The surface this binder covers lies on the molybdopterin synthase sulfur carrier subunit from Planctomycetia, and it is mixed in character. Small and greasy residues sit in its middle, an exposed strand edge offers backbone hydrogen-bonding groups along one side, and charged side chains stand around the rim. The target chain, which may be one domain of the full protein, reads:

Target: MATIFIPAQLRTLTAGIEQLEMDVHNVREVIDQLEQRFPGIRDRLCQQDQISPSLQISIDSVITSRGMIAKIQPNSEVHFIPAIAGG

The binder is a nanobody, a single antibody domain that makes contact mainly through three loops, CDR1 to CDR3. Residues are numbered sequentially along each chain as shown.

Starting binder: QVQLQESGGGLVQAGDSLRLSCTTSGSIFNYDVVGWFRQAPGEEREFGASIDKDGGTYYADSVKGRFTISRDNAKNTVYLQMNSLKAEDTAVYYCAAFRTTPRRGNPSDYYWGQGTQVTVSS

A model of the two together, with the target as the first chain:
Amino acid sequence: MATIFIPAQLRTLTAGIEQLEMDVHNVREVIDQLEQRFPGIRDRLCQQDQISPSLQISIDSVITSRGMIAKIQPNSEVHFIPAIAGG
Amino acid sequence: QVQLQESGGGLVQAGDSLRLSCTTSGSIFNYDVVGWFRQAPGEEREFGASIDKDGGTYYADSVKGRFTISRDNAKNTVYLQMNSLKAEDTAVYYCAAFRTTPRRGNPSDYYWGQGTQVTVSS
């Protein structure tokens, strides 16, 4: 089970949930499962089936540029982080 | 097998109030968050309000200031007080309950009620 951390600015979309555990293998699966629980969150996380340019993704404390296909290991920690200019 | 039971919907006039109730199967403490979503015809389901088991509340911007969520732990019930209702509040209102960590032997960590219709006429 990976742990998914919700950034503060999105927590009104996740019913106030700050983190949750998921069985996922890549970032696309994370986003798909988040949308199943919290309709509308995909539009905040994605633009045209890509990660929103306003966000960065950290997997196990390492920023990735692989986007939706970035692989997630069992027990990984995934963060969505606001990007600074040009994200 | 009903996990969540909504009630309190109906037909009202603009400016009226309604109170929705959501009663959980078993103890409300089985869930980390209980809340309300709504779906207008032809639209996607959207978040309205939620309350965690410590009493923390969260609201969508579209309802903040008009809707108030509360819980009665002894009755295993969450209430949504909807004030100053508008035609755009017309929707099916769904109760939802979430766990943030899956339980052993239970494949689901989220549950939806069947929904209750709220219709606001002018």

In the starting model, the binder's Phe98 (CDR3) rested against the target's Ala15, Ile17 and Phe38, and Val33 (CDR1) also met Ala15 and Ile17. Ser50 (CDR2) hydrogen-bonded to the backbone of Ala15. Thr100 (CDR3) paired backbone to backbone with the target's Glu21, while Asp109 (CDR3) formed a salt bridge with the target's Arg37. All structures and outcomes here, binding included, come from a structure prediction model; nothing was measured in an assay.

Each variant below was made from the current lead, the best design up to that point, and compared with it.

## Variant 1: Y110D

Tyr110 sits late in CDR3, where its ring lay against the target's Arg37. The mutation swapped that ring for a short, acidic side chain.

Introducing Y110D into the binder increased its predicted affinity for the target, and the variant became the current lead. Asp110 now made a salt bridge with Arg37, and the backbone of the binder's Arg99 gained a hydrogen bond to the same residue, while Asp109 lost its own salt bridge there. Opposite charges attract, which may account for part of the gain, although one salt bridge was in effect traded for another.

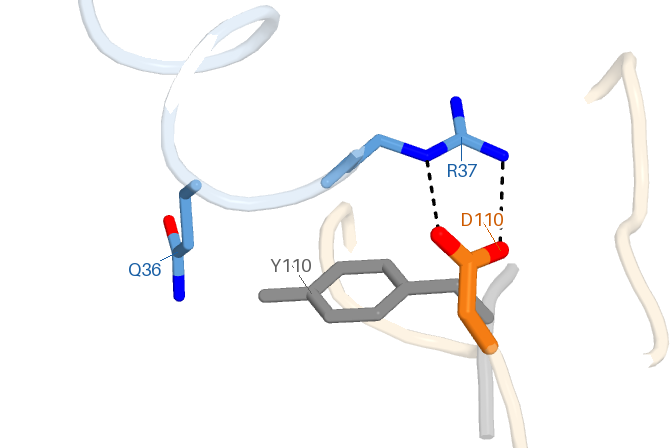
Close-up of Y110D beside the target's Gln36 and Arg37, with the old side chain in gray, the new one in orange and the target's residues in blue. Throughout, dashed lines are the polar contacts of just the one model drawn; the text goes by what most predictions agree on, which may be fewer bonds.

## Variant 2: P102V

Pro102, near the middle of CDR3, touched the target's Met1 and Glu21. The mutation kept the side chain nonpolar but replaced proline's rigid ring with a branched one.

Under the P102V variant, interaction with the target was predicted to be disfavoured, so the current lead stayed. Val102 still met Met1 but no longer reached Glu21. That lost contact may have contributed.

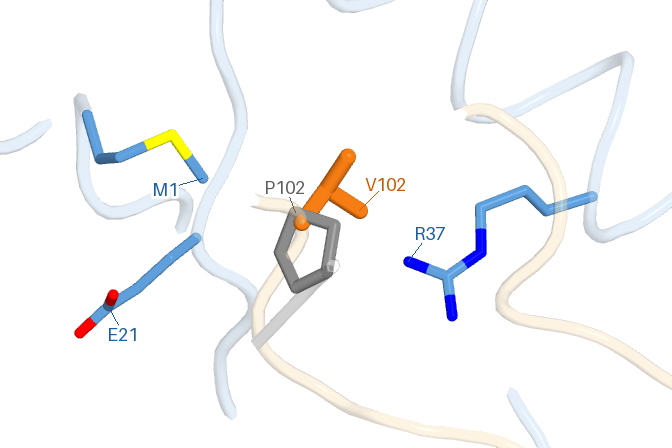
Close-up of P102V, with the target's Met1, Glu21 and Arg37.

## Variant 3: P102N and D110Q

Two CDR3 positions changed together. Pro102 touched Met1 and Glu21 on the target, and Asp110 held its salt bridge with Arg37. Both became neutral, polar amides.

Once P102N and D110Q were introduced, the interaction between this binder and the target was predicted to weaken greatly, and the current lead was kept. The model no longer placed the binder with confidence, so there are no new contacts to interpret. Glutamine cannot form a salt bridge, which may have mattered, but the pair does not show which mutation did the harm.

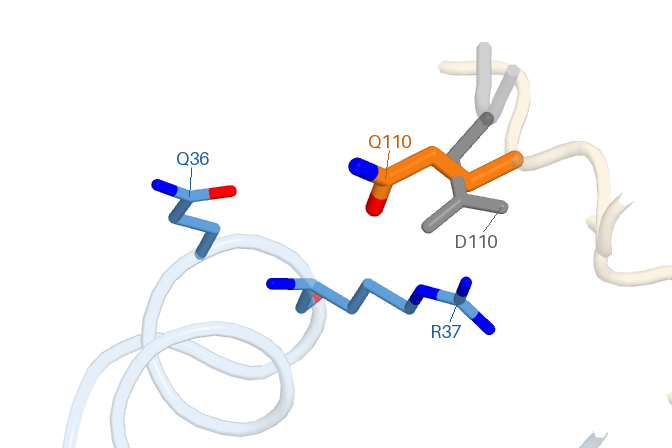
Close-up of D110Q, with the target's Gln36 and Arg37.

## Variant 4: N106D and D110Y

Asn106, in CDR3, had no steady contact with the target. Asp110 still bridged to Arg37. The first mutation added a negative charge, and the second restored the original tyrosine.

With N106D and D110Y, the binder was predicted to bind the target more avidly, and this variant became the current lead. Tyr110 lay against Gln36 and Arg37, Asp109 recovered its salt bridge with Arg37, and the hydrogen bond from Arg99's backbone disappeared. Asp106 still touched nothing steadily. An aromatic ring beside Arg37 with an acid next to it is a plausible arrangement, but the gain cannot be divided between the two mutations.

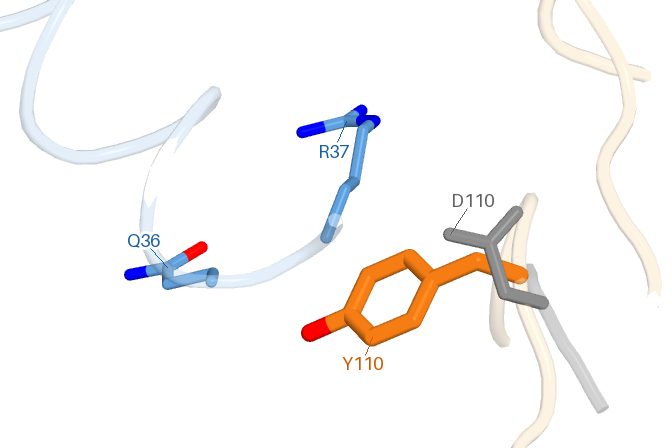
Close-up of D110Y, with the target's Gln36 and Arg37.

## Variant 5: S50N

Ser50 in CDR2 lay against the target's Ala15 and hydrogen-bonded to its backbone. Asparagine is also polar, but larger.

Introducing S50N into the binder sharply decreased its predicted affinity for the target, and the current lead stayed in place. No reliable placement emerged for the variant. The likeliest reading is that the spot beside Ala15 has little room beyond a serine.

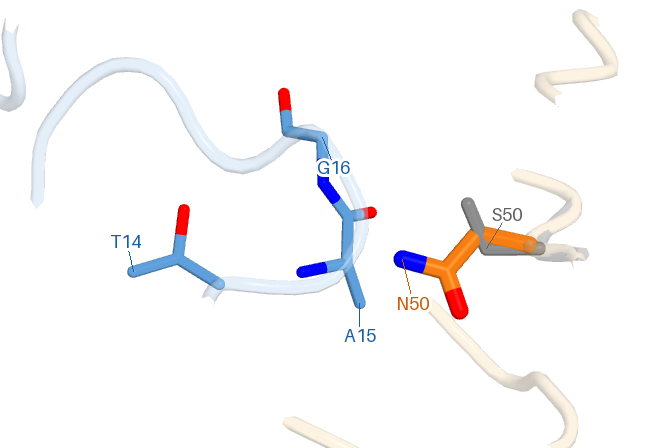
Close-up of S50N, laid onto the earlier design's pose, with the target's Thr14, Ala15 and Gly16.

## Variant 6: Y110F

Tyr110 rested on the target's Gln36 and Arg37. This mutation removed only its hydroxyl group.

Under the Y110F variant, interaction with the target was predicted to be disfavoured, and the current lead did not change. Phe110 kept both contacts, so the contacts do not explain the loss. The hydroxyl's polarity may have been worth something at this exposed edge.

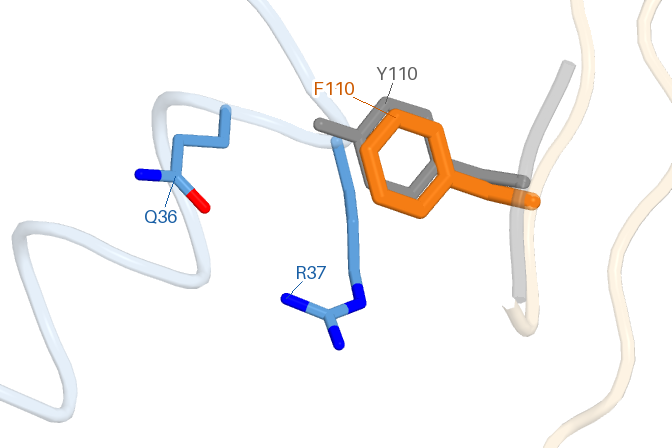
Close-up of Y110F, with the target's Gln36 and Arg37.

## Variant 7: F98L and D109S

Phe98 filled the greasy centre formed by the target's Ala15, Ile17 and Phe38, and Asp109 bridged to Arg37. The mutations put a smaller, non-aromatic side chain in the centre and removed the charge at the rim.

Once F98L and D109S were introduced, the interaction between this binder and the target was predicted to weaken greatly, leaving the current lead as it was. The model gave no dependable pose. Less greasy surface and a missing salt bridge could each be to blame, and the pair does not separate them.

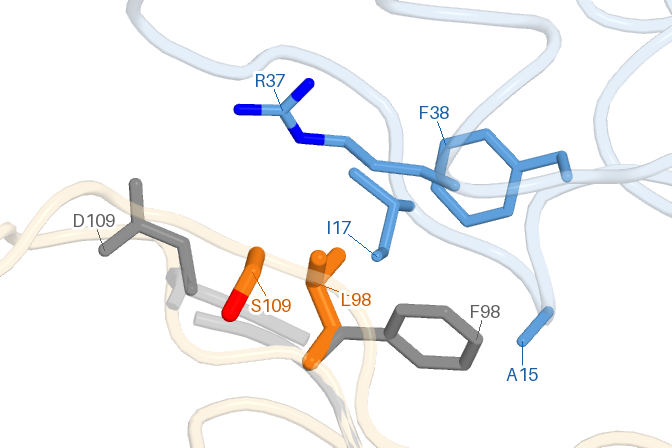
Close-up of F98L and D109S, laid onto the earlier design's pose, with the target's Ala15, Ile17, Arg37 and Phe38.

## Variant 8: P102K and Y110E

Pro102 touched Met1 and Glu21, while Tyr110 lay on Gln36 and Arg37. One mutation brought in a long, positively charged side chain and the other an acid.

With P102K and Y110E, the binder was predicted to bind the target far less avidly, and the current lead was retained. Its placement became uncertain. On paper each new charge had an opposite partner nearby, Glu21 for the lysine and Arg37 for the glutamate, yet the prediction showed no benefit from the two together.

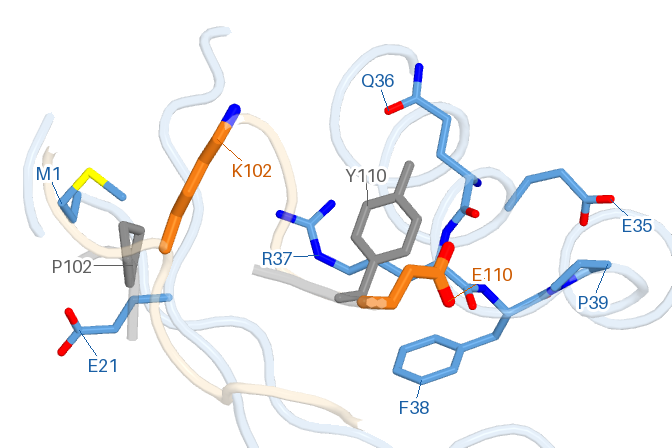
Close-up of P102K and Y110E, laid onto the earlier design's pose, with target residues including Met1, Glu21, Gln36 and Arg37.

## Variant 9: P102G and Y110D

The same two positions changed again, from the same contacts. Glycine removed the side chain at 102, and aspartate returned at 110.

Introducing P102G and Y110D into the binder sharply decreased its predicted affinity for the target, so the current lead held. Gly102 hydrogen-bonded to Glu21 through its backbone, Asp110 bridged to Arg37, and Arg99's backbone again bonded to Arg37, while Asp109 lost its bridge. Glycine's flexibility and missing side chain may have hurt, but the pairing leaves this open.

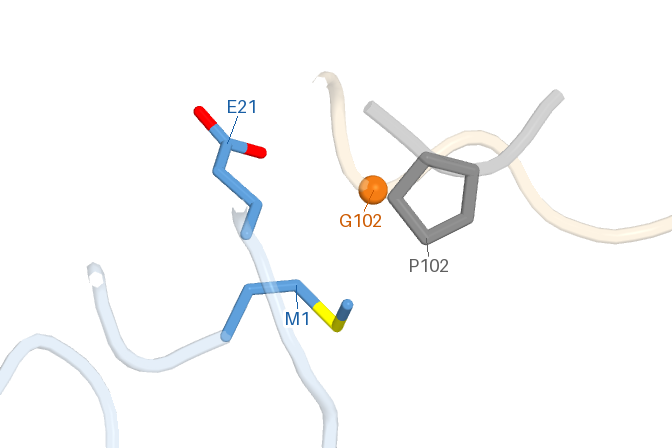
Close-up of P102G, with the target's Met1 and Glu21.

## Variant 10: S50R and P102D

Ser50 made its hydrogen bond to Ala15's backbone, and Pro102 touched Met1 and Glu21. Both mutations introduced charge, and arginine also added great length.

Under the S50R and P102D variant, interaction with the target was predicted to be strongly disfavoured, and the current lead remained. No trustworthy pose resulted. Arginine is far bulkier than serine, and an aspartate near Glu21 would set like charges close together; either could have done the damage.

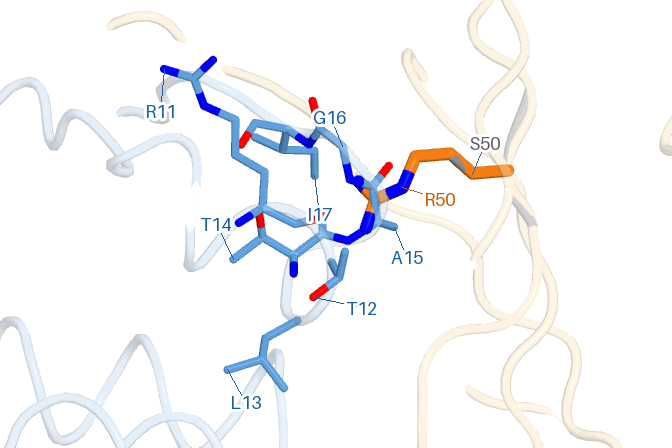
Close-up of S50R, laid onto the earlier design's pose, with target residues including Arg11, Thr12, Ala15 and Ile17.

## Variant 11: S50Y and Y58T

Both mutations fell in CDR2. Ser50 sat at Ala15, and Tyr58 lay across the target's Arg11, Thr12 and Gly16. A large ring was added at one position and removed from the other.

Once S50Y and Y58T were introduced, the interaction between this binder and the target was predicted to weaken greatly, and the current lead stood. The binding pose was not resolved. Crowding at 50 and lost contact area at 58 are both reasonable suspects.

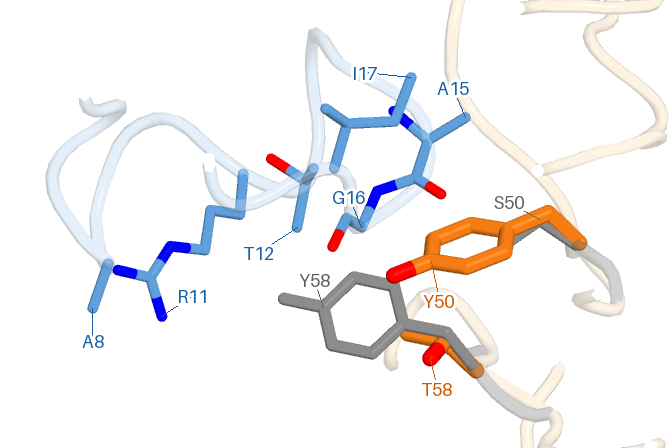
Close-up of S50Y and Y58T, laid onto the earlier design's pose, with target residues including Arg11, Thr12, Ala15 and Gly16.

## Variant 12: S50R and T101S

Arginine was tried at 50 again, in place of the serine bonded to Ala15. Beside it came a small trim in CDR3, where Thr101 touched the target's Glu21.

With S50R and T101S, the binder was predicted to bind the target far less avidly, and the current lead was unchanged. The model again failed to settle on a pose. The bulk of arginine beside Ala15 is the simpler suspicion, since T101S removes only a methyl group, but T101S was not tested alone.

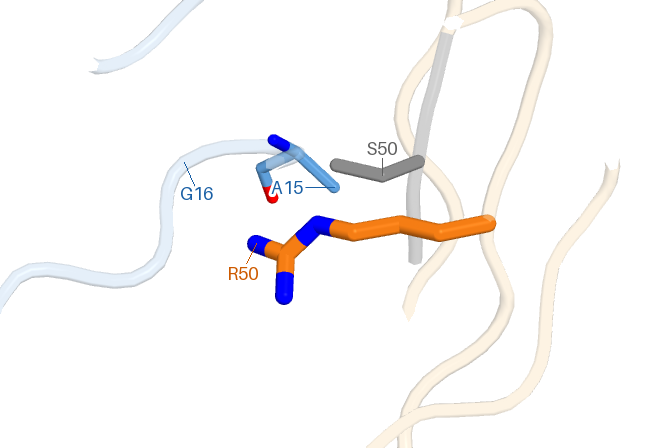
Close-up of S50R, with the target's Ala15 and Gly16.

## Variant 13: T101Y and P102H

Thr101 touched Glu21, and its neighbour Pro102 touched Met1 and Glu21. Both became larger, ring-bearing side chains.

Introducing T101Y and P102H into the binder sharply decreased its predicted affinity for the target, and the current lead carried on. Tyr101 still met Glu21, but His102 made no steady contact. The loss of Pro102's contacts fits the result without proving which mutation was responsible.

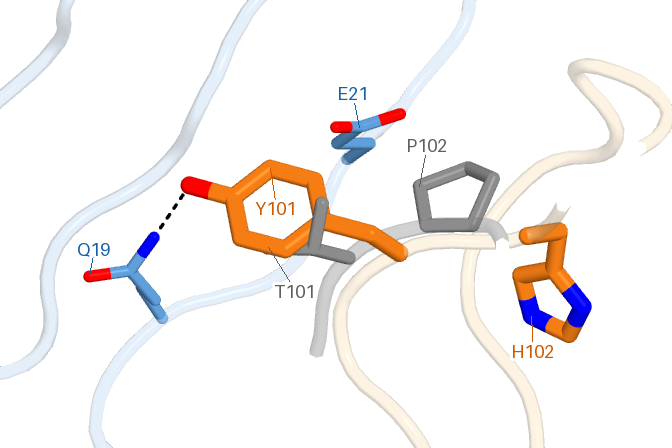
Close-up of T101Y and P102H, with the old binder laid onto the new pose and the target's Gln19 and Glu21.

## Variant 14: Y58V and F98V

Tyr58 covered Arg11, Thr12 and Gly16, and Phe98 filled the centre at Ala15, Ile17 and Phe38. Valine replaced both rings.

Under the Y58V and F98V variant, interaction with the target was predicted to be strongly disfavoured, and the current lead was kept. No confident arrangement was found. Two aromatic side chains had given way to much smaller ones, so lost contact area is the probable cause, with the shares unknown.

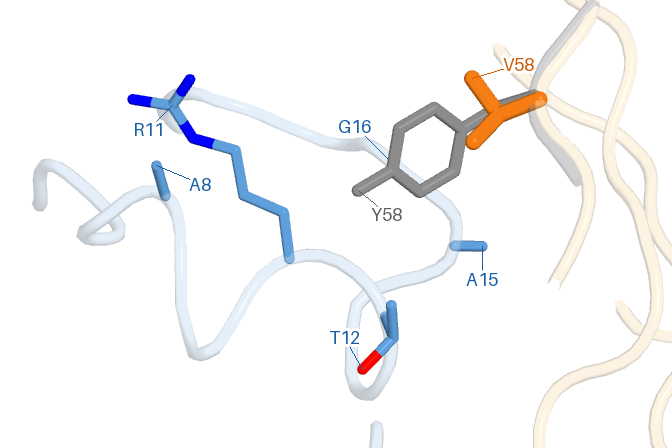
Close-up of Y58V, laid onto the earlier design's pose, with target residues including Arg11, Thr12, Ala15 and Gly16.

## Variant 15: Y110W

Tyr110, on Gln36 and Arg37, was replaced by the largest aromatic side chain.

Once Y110W was introduced, the interaction between this binder and the target was predicted to weaken, so the current lead stayed. Trp110 touched Ala15, Ile17, Arg37 and Phe38 and hydrogen-bonded to Arg37's backbone, but the whole pose shifted. Phe47 lost Thr12, and Tyr58 exchanged Arg11 for Ala15. The new side chain gained contacts of its own, perhaps at the cost of a fit that suited the rest of the binder.

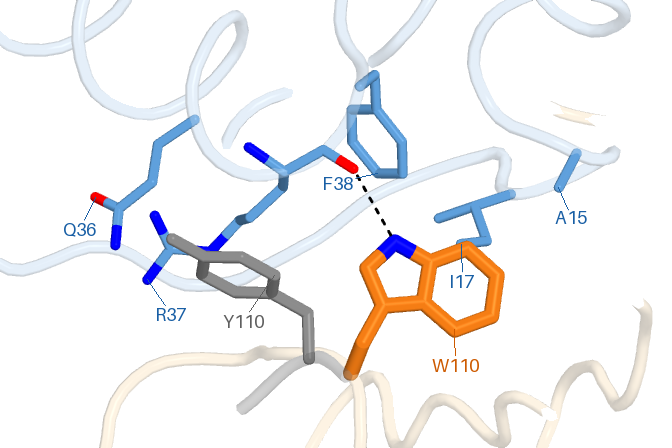
Close-up of Y110W, with the target's Ala15, Ile17, Gln36, Arg37 and Phe38.

## Variant 16: Y58F and Y110R

Tyr58 lay on Arg11, Thr12 and Gly16, and Tyr110 on Gln36 and Arg37. The first mutation removed a hydroxyl; the second exchanged a ring for a positive charge.

With Y58F and Y110R, the binder was predicted to bind the target less avidly, and the current lead was not replaced. Phe58 kept all three contacts. Arg110 hydrogen-bonded to the backbone of Gln36 and Arg37 and touched Arg37. Placing two positive charges side by side may explain the loss, though the mutations were not separated here.

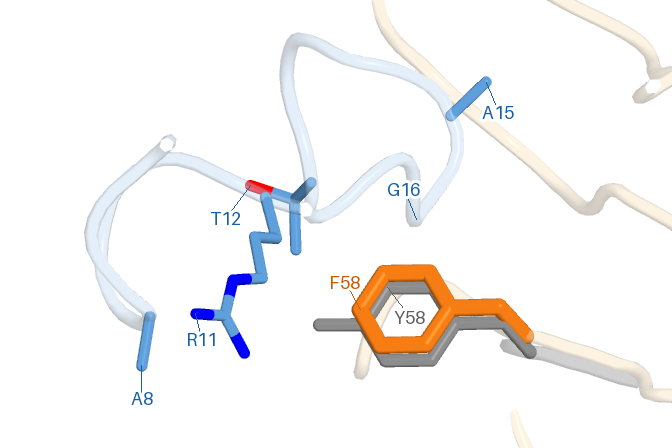
Close-up of Y58F, with target residues including Arg11, Thr12, Ala15 and Gly16.

## Variant 17: P102K

Lysine returned at 102, this time alone, in place of the proline touching Met1 and Glu21.

Introducing P102K into the binder sharply decreased its predicted affinity for the target, and the current lead remained. The pose was again unreliable. Lysine alone was therefore enough for a large predicted loss, perhaps because a long, charged chain suits this spot poorly despite Glu21 nearby.

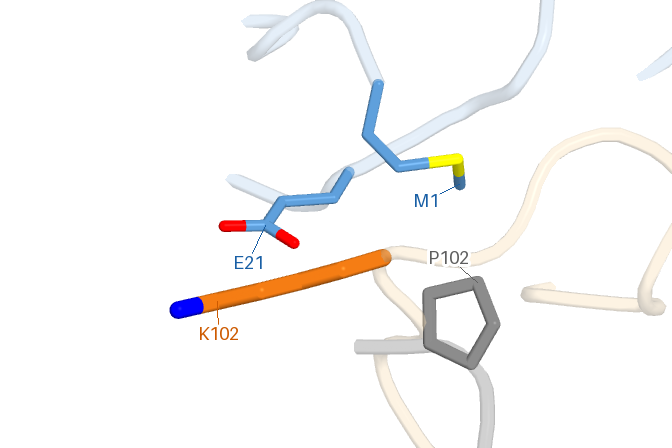
Close-up of P102K, laid onto the earlier design's pose, with the target's Met1 and Glu21.

## Variant 18: Y58F and P102V

Tyr58 lay on Arg11, Thr12 and Gly16, and Pro102 on Met1 and Glu21. Both replacements had appeared before, but not together, and valine had been tried only when residue 110 was aspartate and residue 106 asparagine.

Under the Y58F and P102V variant, interaction with the target was predicted to be favoured, and it became the current lead. Phe58 kept its contacts. Val102 now paired backbone to backbone with Glu21 and Asp23 and touched Met22, Gln33 and Arg37, while Thr100 lost Leu20. Valine, unlike proline, has a backbone NH available for hydrogen bonding, which may have helped here.

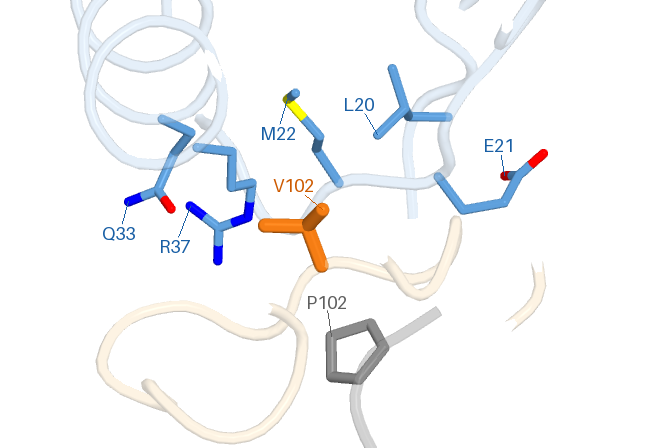
Close-up of P102V, with the old binder laid onto the new pose and the target's Leu20, Glu21, Met22, Gln33 and Arg37.

## Variant 19: F58Y

Phe58 rested on Arg11, Thr12 and Gly16. The mutation gave the ring its hydroxyl back.

Once F58Y was introduced, the interaction between this binder and the target was predicted to persist essentially unaltered, and the current lead was retained. Tyr58 made the same three contacts, so the ring probably matters more than the hydroxyl. This also suggests that P102V carried most of the preceding gain.

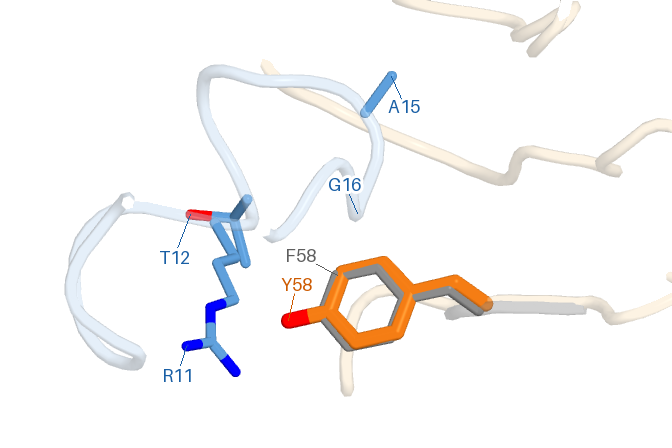
Close-up of F58Y, with the target's Arg11, Thr12, Ala15 and Gly16.

## What this target wants from a binder

The overall best design was the one with Y58F and P102V, predicted to bind far better than the start. It differs from the starting binder by Y58F, P102V and N106D.

Final binder: QVQLQESGGGLVQAGDSLRLSCTTSGSIFNYDVVGWFRQAPGEEREFGASIDKDGGTFYADSVKGRFTISRDNAKNTVYLQMNSLKAEDTAVYYCAAFRTTVRRGDPSDYYWGQGTQVTVSS

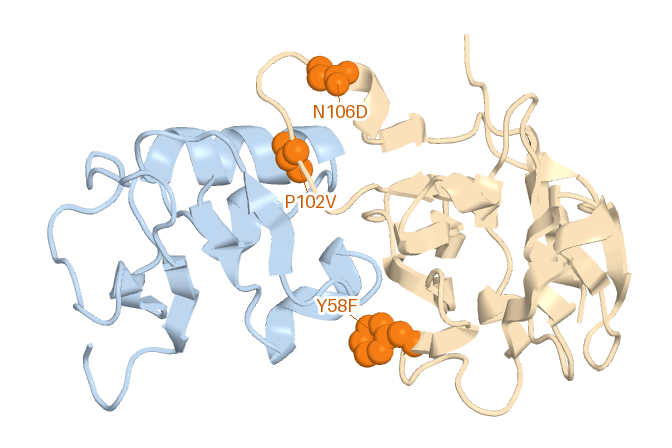
The whole final complex, with the target in pale blue, the binder in pale orange and the side chains that differ from the start as orange spheres.

The predictions favor a small, polar side chain at 50, where serine bonds to Ala15's backbone; asparagine alone was costly, and every variant with something larger also fared badly. At 58 they favor an aromatic ring over Arg11, Thr12 and Gly16, with or without a hydroxyl. Phe98 appears to anchor the greasy centre, though its smaller replacements were only tried alongside other mutations.

At 102, valine served best, extending the backbone pairing along the target's strand edge, but only in the later setting; the same mutation had been unfavourable earlier. Lysine is best avoided there, and the asparagine, glycine, aspartate and histidine variants, all tested in pairs, offered no encouragement.

Around Arg37, the predictions favor tyrosine at 110 beside an acid at 109. Phenylalanine and tryptophan at 110 were each worse, and aspartate helped only in the original setting. The final model also places the binder's Arg104 in a salt bridge with the target's Glu29, a contact no variant tested. The broader lesson is to match size in the centre and charge at the rim, and to retest a mutation when its neighbours change.